# A helical minibinder against a Lysinibacillus core-binding domain

The starting design is a 65-residue, three-helix minibinder that lays its first helix along a hydrophobic face of the target, a core-binding (CB) domain-containing protein from Lysinibacillus. All structures and effects on binding here are computed rather than measured.

Target sequence: MFFLLLKYAISDFLSEKELQNLSGNTLKGYAKFFREFKRWTMEQELTDASEVTQAHIKSYLLHCKNERGNNPTTINVKLKKSQYLF

Starting binder: NDEEEYRKEALIVMVVAKAIARSGKASRELKKRILSLLKEAGEKVDPATRRDVNETIRELEKKLQ

Predicted structure:
Amino acid sequence: MFFLLLKYAISDFLSEKELQNLSGNTLKGYAKFFREFKRWTMEQELTDASEVTQAHIKSYLLHCKNERGNNPTTINVKLKKSQYLF
Amino acid sequence: NDEEEYRKEALIVMVVAKAIARSGKASRELKKRILSLLKEAGEKVDPATRRDVNETIRELEKKLQ
Repeated sequence: MFFLLLKYAISDFLSEKELQNLSGNTLKGYAKFFREFKRWTMEQELTDASEVTQAHIKSYLLHCKNERGNNPTTINVKLKKSQYLF
Repeated sequence: NDEEEYRKEALIVMVVAKAIARSGKASRELKKRILSLLKEAGEKVDPATRRDVNETIRELEKKLQ
């Protein structure tokens, strides 16, 4: 099941970074980023790793760019949009 | 900024590659496709992130025949 595989892969990545003594804020940033990506893959109904394409990855990154390319005030508006999608 | 976006792309490709490596059922073609994405992402990022990408490449290559 892709969702579980992605969960374990994210956990491995974060554990590796923690062992490299990355700051707690950096680790929280990674965790939030990956949690949002994992949720996005569920919304796309990606149930098998073979279904993930470069187009899917680029679409998510564009979504993230719209969320992160703005000042704090705009970020609040984008969070409202994210809630709308859920 | 473009540098941060390239880093984020690399992060995503790395965790997808790790998930594919855990699959046991991923085709050789899929593994080769994700390796290509890893290599492209690694060319666009800072040295520390490139090192992480290269480590992920090696991990996935161990899962190829």

The binder's Leu11, Ile12 and Val15 settle among the target's Phe13, Tyr30, Phe33, Phe34 and Phe37. Further along, binder Lys18 and Arg22 form salt bridges with target Glu16 and Asp12, respectively, while helices 2 and 3 add flanking contacts. Each trial alters the best binder so far, called the reference.

## Helix 1 and the target's first helix

Trial 1 makes Ala19→Phe, where the alanine rests against target Leu5 and Leu6. Next to the reference, this variant is predicted to bind far worse, and it is dropped. No reliable pose emerges; perhaps this particular design cannot accommodate the ring.

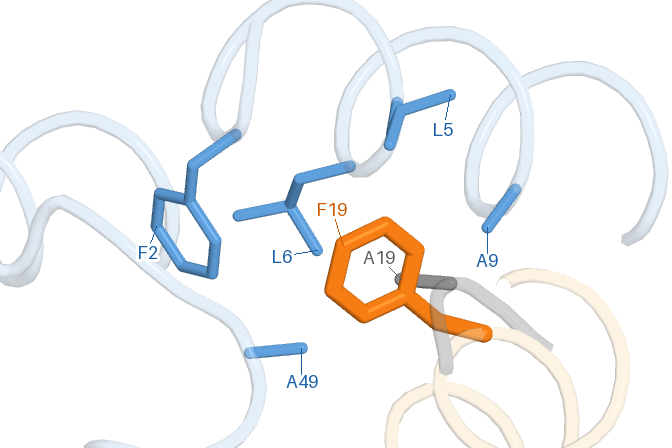
Ala19→Phe, with the old side chain gray, the new one orange, and target residues including Leu5, Leu6 and Ala9 blue. Only one of the repeated predictions is pictured each time, with dashes for its possible hydrogen bonds; the description keeps to bonds found in a majority of the models.

Trial 2 makes Lys18→Arg, replacing a lysine that touches target Ala9 and pairs with Glu16. Modelled binding is better, and Arg18 is kept. The arginine retains the salt bridge and lies against target Phe13 as the pose shifts. Its flat guanidinium probably suits a site offering both a carboxylate and an aromatic ring.

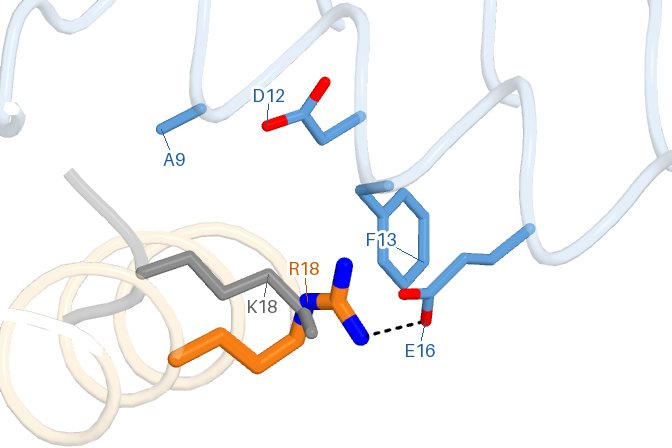
Lys18→Arg beside target Ala9, Asp12, Phe13 and Glu16.

Trial 3 combines Met14→Ala and Ala19→Phe. The methionine leans on target Phe13, while the alanine now grazes target Leu4, Ala9 and Ala49. Interaction is predicted to be strongly disfavoured, so the reference stands. With no credible pose, the effects of lost packing and added bulk cannot be separated.

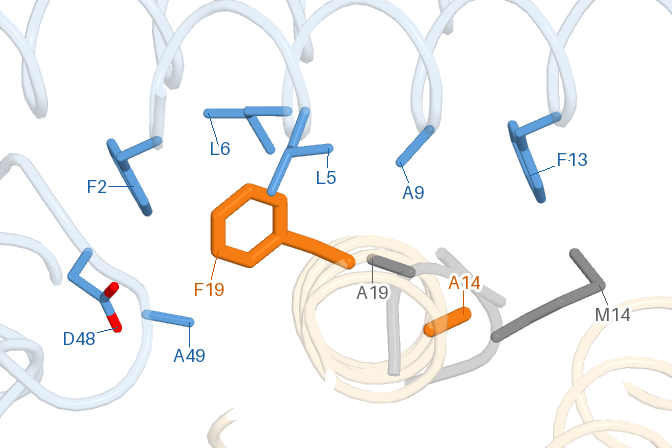
Met14→Ala and Ala19→Phe near target Leu5, Leu6, Ala9 and Phe13.

## The aromatic patch and its polar borders

Trial 4 pairs Leu11→Thr with Arg18→Glu. The leucine sits among target Tyr30, Phe33 and Phe34, and the arginine engages target Phe13 and Glu16. The variant is expected to bind far less avidly and is discarded. Its pose is uncertain, but threonine would cover the rings poorly, and glutamate would face another acid.

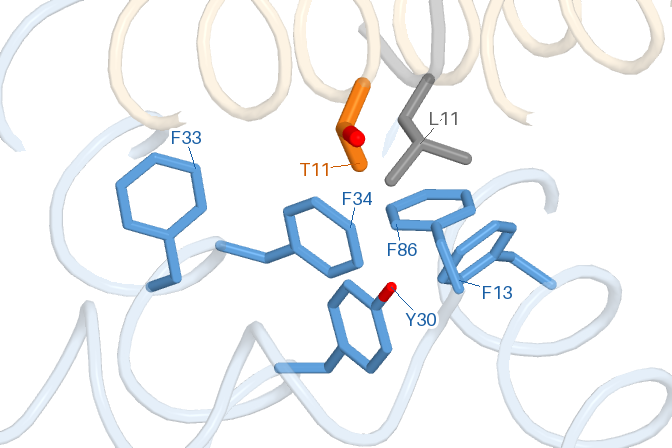
Leu11→Thr among target Phe13, Tyr30, Phe33 and Phe34.

Trial 5 makes Glu9→Asp, shortening a side chain that touches target Ile57, and Arg18→Tyr, at the contact with target Phe13 and Glu16. The pair is predicted to be highly detrimental and is dropped. No dependable pose results, though losing the salt bridge is a plausible contributor.

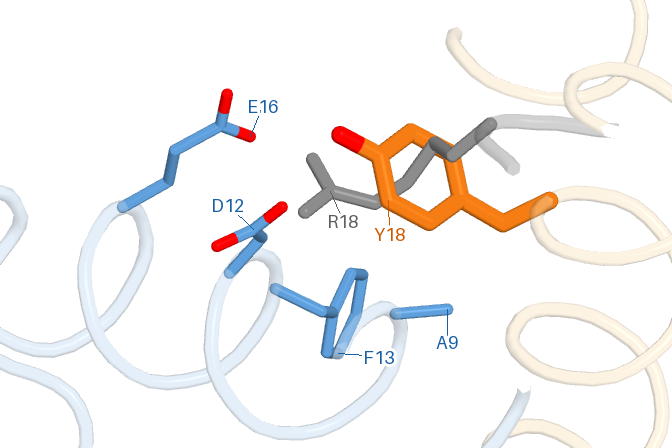
Arg18→Tyr beside target Asp12, Phe13 and Glu16.

Trial 6 makes Lys8→Asp and Leu38→Ala. The lysine lies against target Phe33 and Leu61; the leucine, on helix 2, has no lasting target contact. This variant is modelled to bind better and becomes the reference. Asp8 still meets target Phe33, while binder Glu9 and Leu30 gain target Leu61 and Ser50, respectively. Lys8 began near target Arg68, so relief of repulsion may help, although neither substitution is isolated.

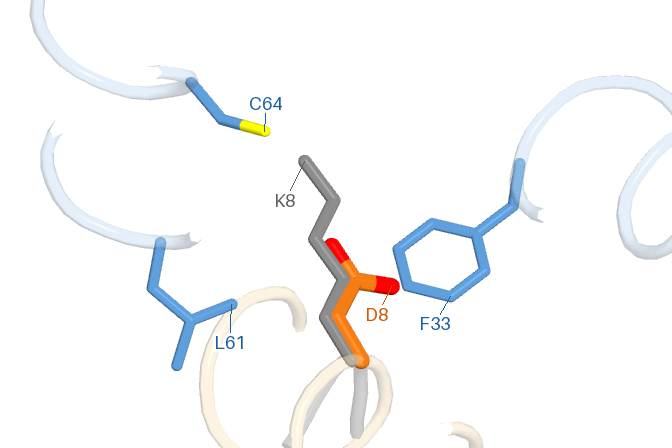
Lys8→Asp near target Phe33, Leu61 and Cys64.

Trial 7 combines Arg18→Pro, at the contact with target Phe13 and Glu16, and Leu30→Gln, beside target Ser50. Computed binding is worse, and neither is kept. In a shifted pose, Gln30 hydrogen-bonds to that serine's backbone, but Pro18 loses hold of the target. Lacking an amide hydrogen, proline probably also disturbs helix 1.

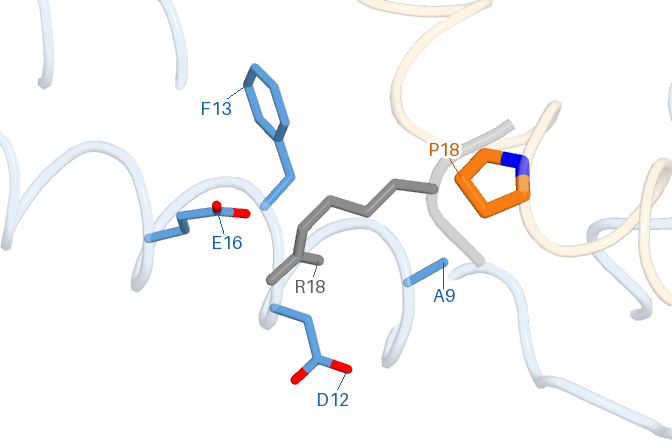
Arg18→Pro beside target Asp12, Phe13 and Glu16.

Trial 8 makes Glu9→Ala and Leu30→Ala; the glutamate contacts target Ile57 and Leu61, and the leucine target Ser50. Interaction is predicted to be essentially unaffected, and the reference stays. Ala9 only brushes the target and Ala30 loses contact. Either these positions contribute little, or gains elsewhere, such as binder Val16 meeting target Ala49, compensate.

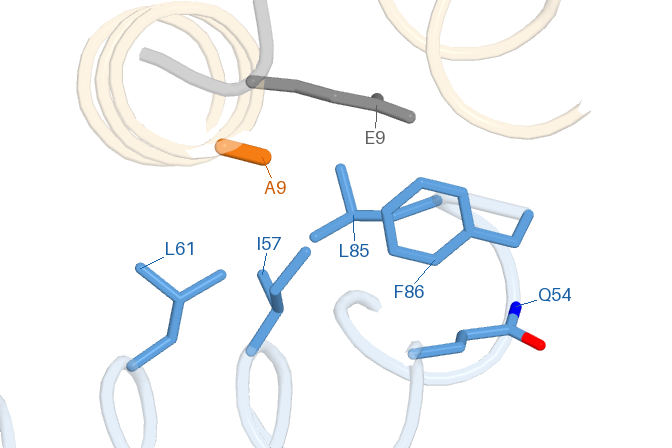
Glu9→Ala near target Ile57, Leu61 and Phe86.

Trial 9 makes Asp8→Asn, against target Phe33. The binder is expected to hold on much as before, so Asp8 remains. Asparagine touches the same ring, suggesting that a negative charge is unnecessary here.

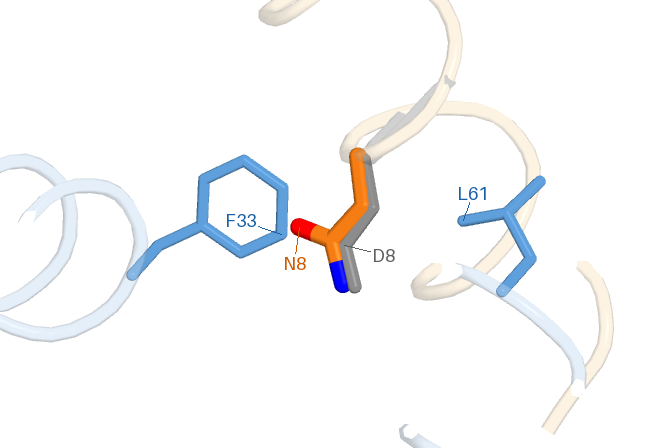
Asp8→Asn beside target Phe33 and Leu61.

## Helices 1 and 2 around target Ala9 and Ala49

Trial 10 pairs Ala19→Phe with Ile34→Phe. The alanine skims target Leu4, Ala9 and Ala49, and the isoleucine makes no persistent target contact. The pair is predicted to benefit binding, and both are carried forward. Phe19 now nestles among target Leu4, Tyr8, Ala9 and Ala49. The binder's Phe34 only grazes the target, while its neighbour Arg33 hydrogen-bonds to the backbone of target Ser50. Given trials 1 and 3, the ring at 19 seems to depend on its surroundings, whether the new Phe34 or the substitutions inherited from trial 6.

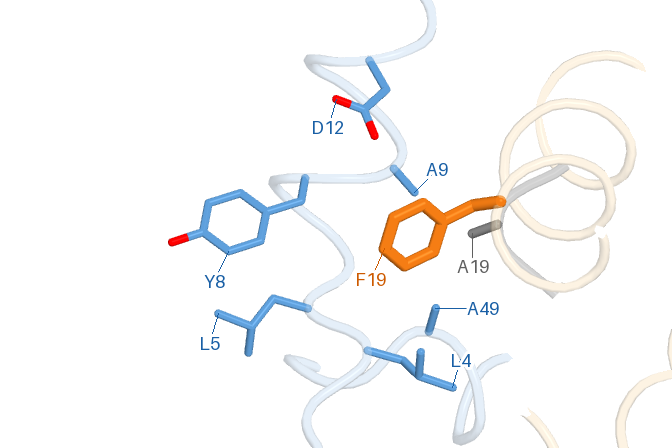
Ala19→Phe among target Leu4, Tyr8, Ala9 and Ala49.

Trial 11 makes Val15→Ala and Ile20→Val. The valine presses on target Ala9, Phe13 and Phe34; the isoleucine lightly touches target Leu4, Ala49 and Ser50. This variant is predicted to bind better and becomes the reference. Ala15 keeps both aromatic contacts, Val20 stays marginal, and binder Asp52 gains a salt bridge with target Lys17. Less bulk may let helix 1 seat more comfortably.

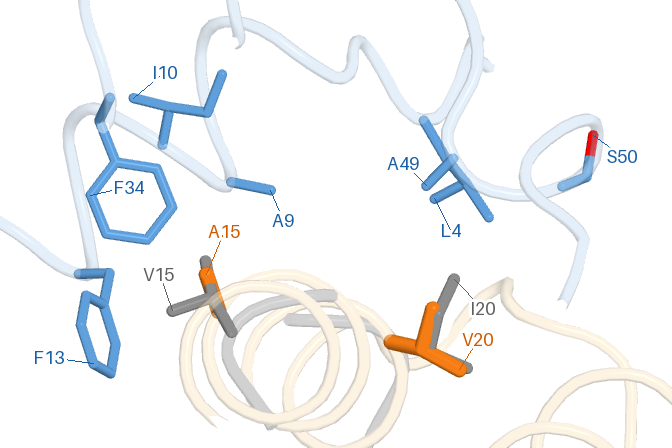
Val15→Ala and Ile20→Val near target Ala9, Phe13, Phe34 and Ala49.

## The loop and the flanking helices

Trial 12 combines Lys25→Arg, in the loop touching target Phe2, with Leu37→Met, against target Gln54. Modelled binding is about the same, and neither is adopted. Arg25 moves to target Phe3 and Met37 keeps the leucine's partner, apparently an even exchange.

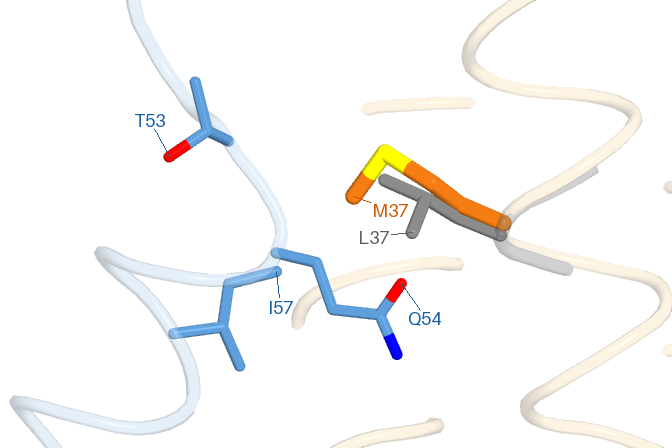
Leu37→Met beside target Thr53, Gln54 and Ile57.

Trial 13 makes Lys25→Arg, again at target Phe2, with Lys62→Glu, at a helix 3 position lacking stable target contact. Interaction is predicted to be little affected, leaving the reference in place. Arg25 again finds target Phe3, and Glu62 stays unengaged, probably too remote for its charge to matter.

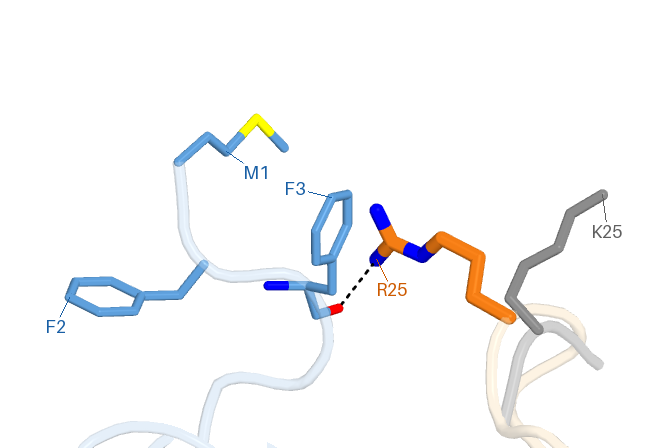
Lys25→Arg beside target Met1, Phe2 and Phe3.

## The inner face of helix 1

Trial 14 makes Ala15→Val, against target Phe13 and Phe34, and Val16→Thr, against target Ala49. The variant is expected to bind less avidly and is set aside. Val15 adds target Ala9 and Ile10, and Thr16 adds target Val52, but binder Leu11 and Met14 lose aromatic contacts. Valine may prop its neighbours away, or threonine's hydroxyl may suit the apolar site poorly.

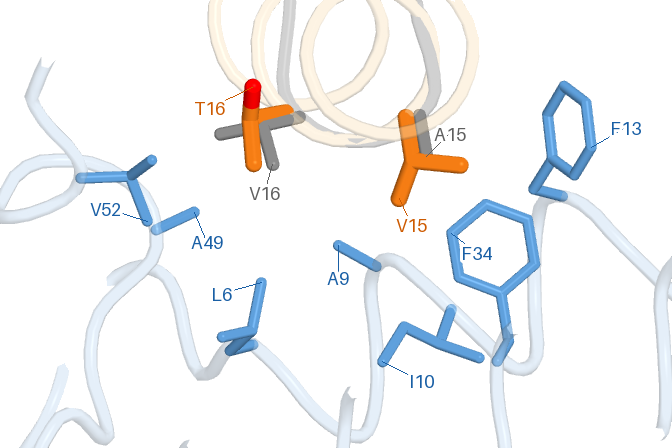
Ala15→Val and Val16→Thr near target Phe13, Phe34, Ala49 and Val52.

Trial 15 pairs Phe19→Leu with Arg22→Asn. The ring contacts target Leu4, Tyr8 and Ala9, and the arginine now pairs with target Glu16. The combination is predicted to be severely detrimental and is dropped. Leu19 misses target Tyr8 and Asn22 gives up the salt bridge; either loss could matter.

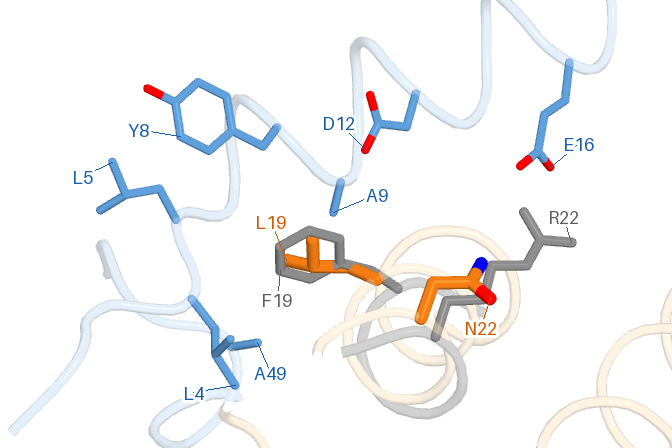
Phe19→Leu and Arg22→Asn near target Leu4, Tyr8, Ala9 and Glu16.

Trial 16 makes Asp8→Phe, beside target Phe33, and Phe19→Ile, among target Leu4, Tyr8 and Ala9. This variant is modelled to bind far worse, so the reference holds. Phe8 keeps the aspartate's partner, but Ile19 misses target Tyr8 and binder Ile12 loses target Tyr60. The parallel with trial 15 suggests that an aliphatic side chain cannot replace the ring, though neither trial isolates it.

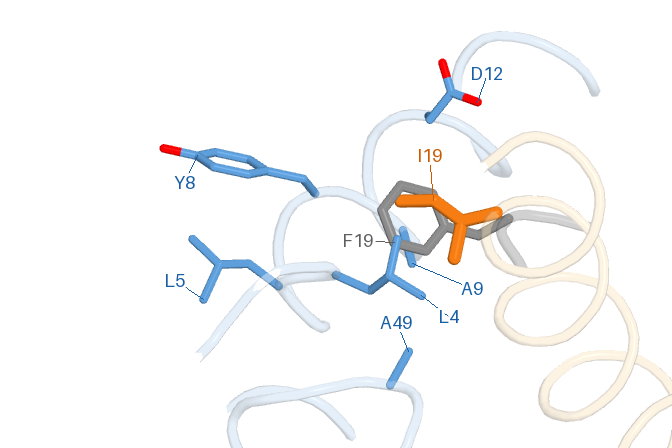
Phe19→Ile among target Leu4, Tyr8 and Ala9.

## Around the target's amino terminus

Trial 17 combines Phe19→Tyr, at target Leu4, Tyr8 and Ala9, with Lys25→Ile, at target Phe2. Computed binding is roughly unchanged, and neither is kept. Tyr19 preserves the ring's contacts, consistent with a preference for aromatics, while Ile25 rests on target Phe3 and Leu4.

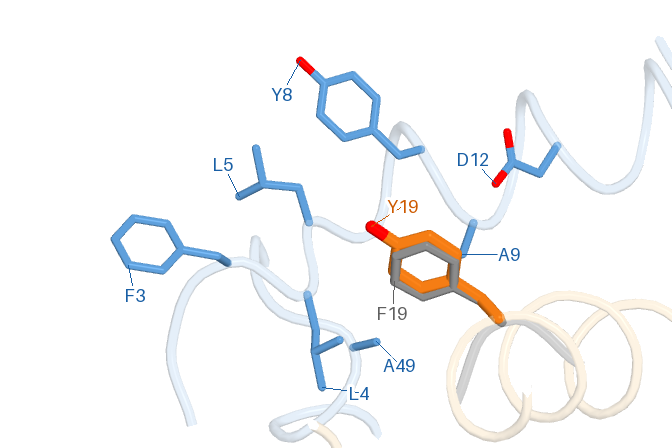
Phe19→Tyr among target Leu4, Tyr8 and Ala9.

Trial 18 makes Lys25→Arg alone, at the contact with target Phe2. Interaction is predicted to be about the same, and lysine stays. Arginine scarcely reaches that ring, so close packing there seems dispensable.

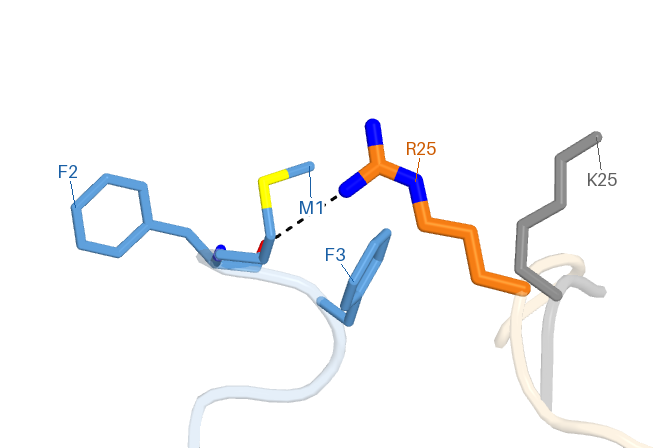
Lys25→Arg near target Met1, Phe2 and Phe3.

Trial 19 makes Lys25→Asp, also against target Phe2. The variant is expected to bind less avidly and is not retained. Asp25 still touches the ring, so the contacts do not explain the loss. One possibility is repulsion from target Asp48, which paired with binder Lys25 in the shifted pose of trial 7.

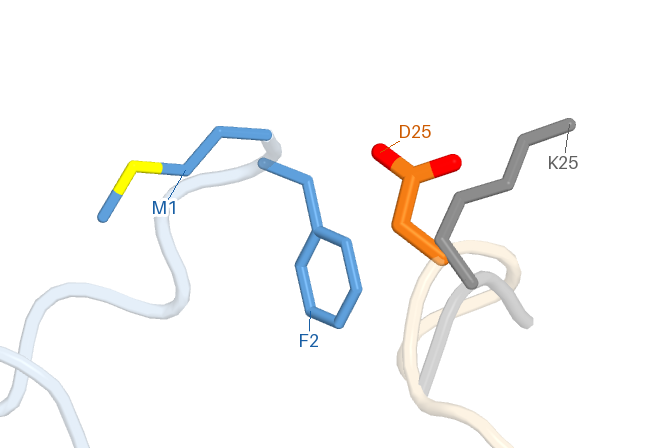
Lys25→Asp beside target Met1 and Phe2.

## The interface as a whole

The best design comes from trial 11 and carries Lys8→Asp, Val15→Ala, Lys18→Arg, Ala19→Phe, Ile20→Val, Ile34→Phe and Leu38→Ala. It is predicted to bind far better than the start, with a confidently modelled interface.

Final binder: NDEEEYRDEALIVMAVARFVARSGKASRELKKRFLSLAKEAGEKVDPATRRDVNETIRELEKKLQ

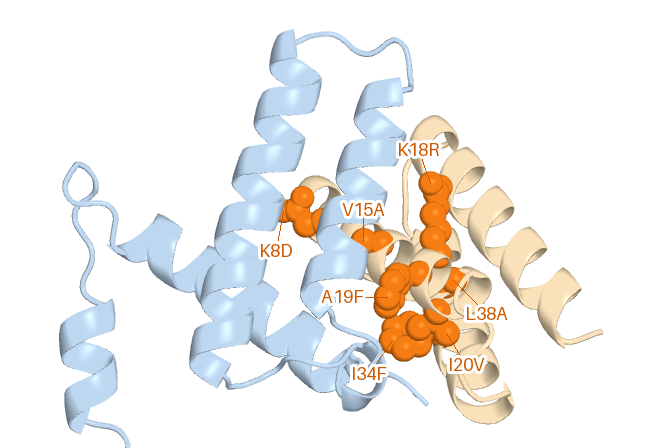
The final complex, with the target pale blue, the binder pale orange and the substituted side chains as orange spheres.

The predictions favour a helix that fits closely against the target's aromatic patch, with hydrophobic side chains at binder positions 11, 12, 14 and 16 and probably a small one at 15. They favour phenylalanine or tyrosine at 19, reaching target Tyr8, although the ring succeeds only in binders that also carry Asp8, Phe34 and Ala38. Arginines at 18 and 22 complement target Glu16, with the clearest evidence at 18, and aspartate or asparagine suits position 8.

Binder positions 9, 30, 37 and 62 appear more forgiving. The changes to avoid, mostly inferred from paired substitutions, are polar residues at 11 or 16, an aliphatic replacement for the seated ring at 19, loss of positive charge at 18 or 22, and aspartate at 25.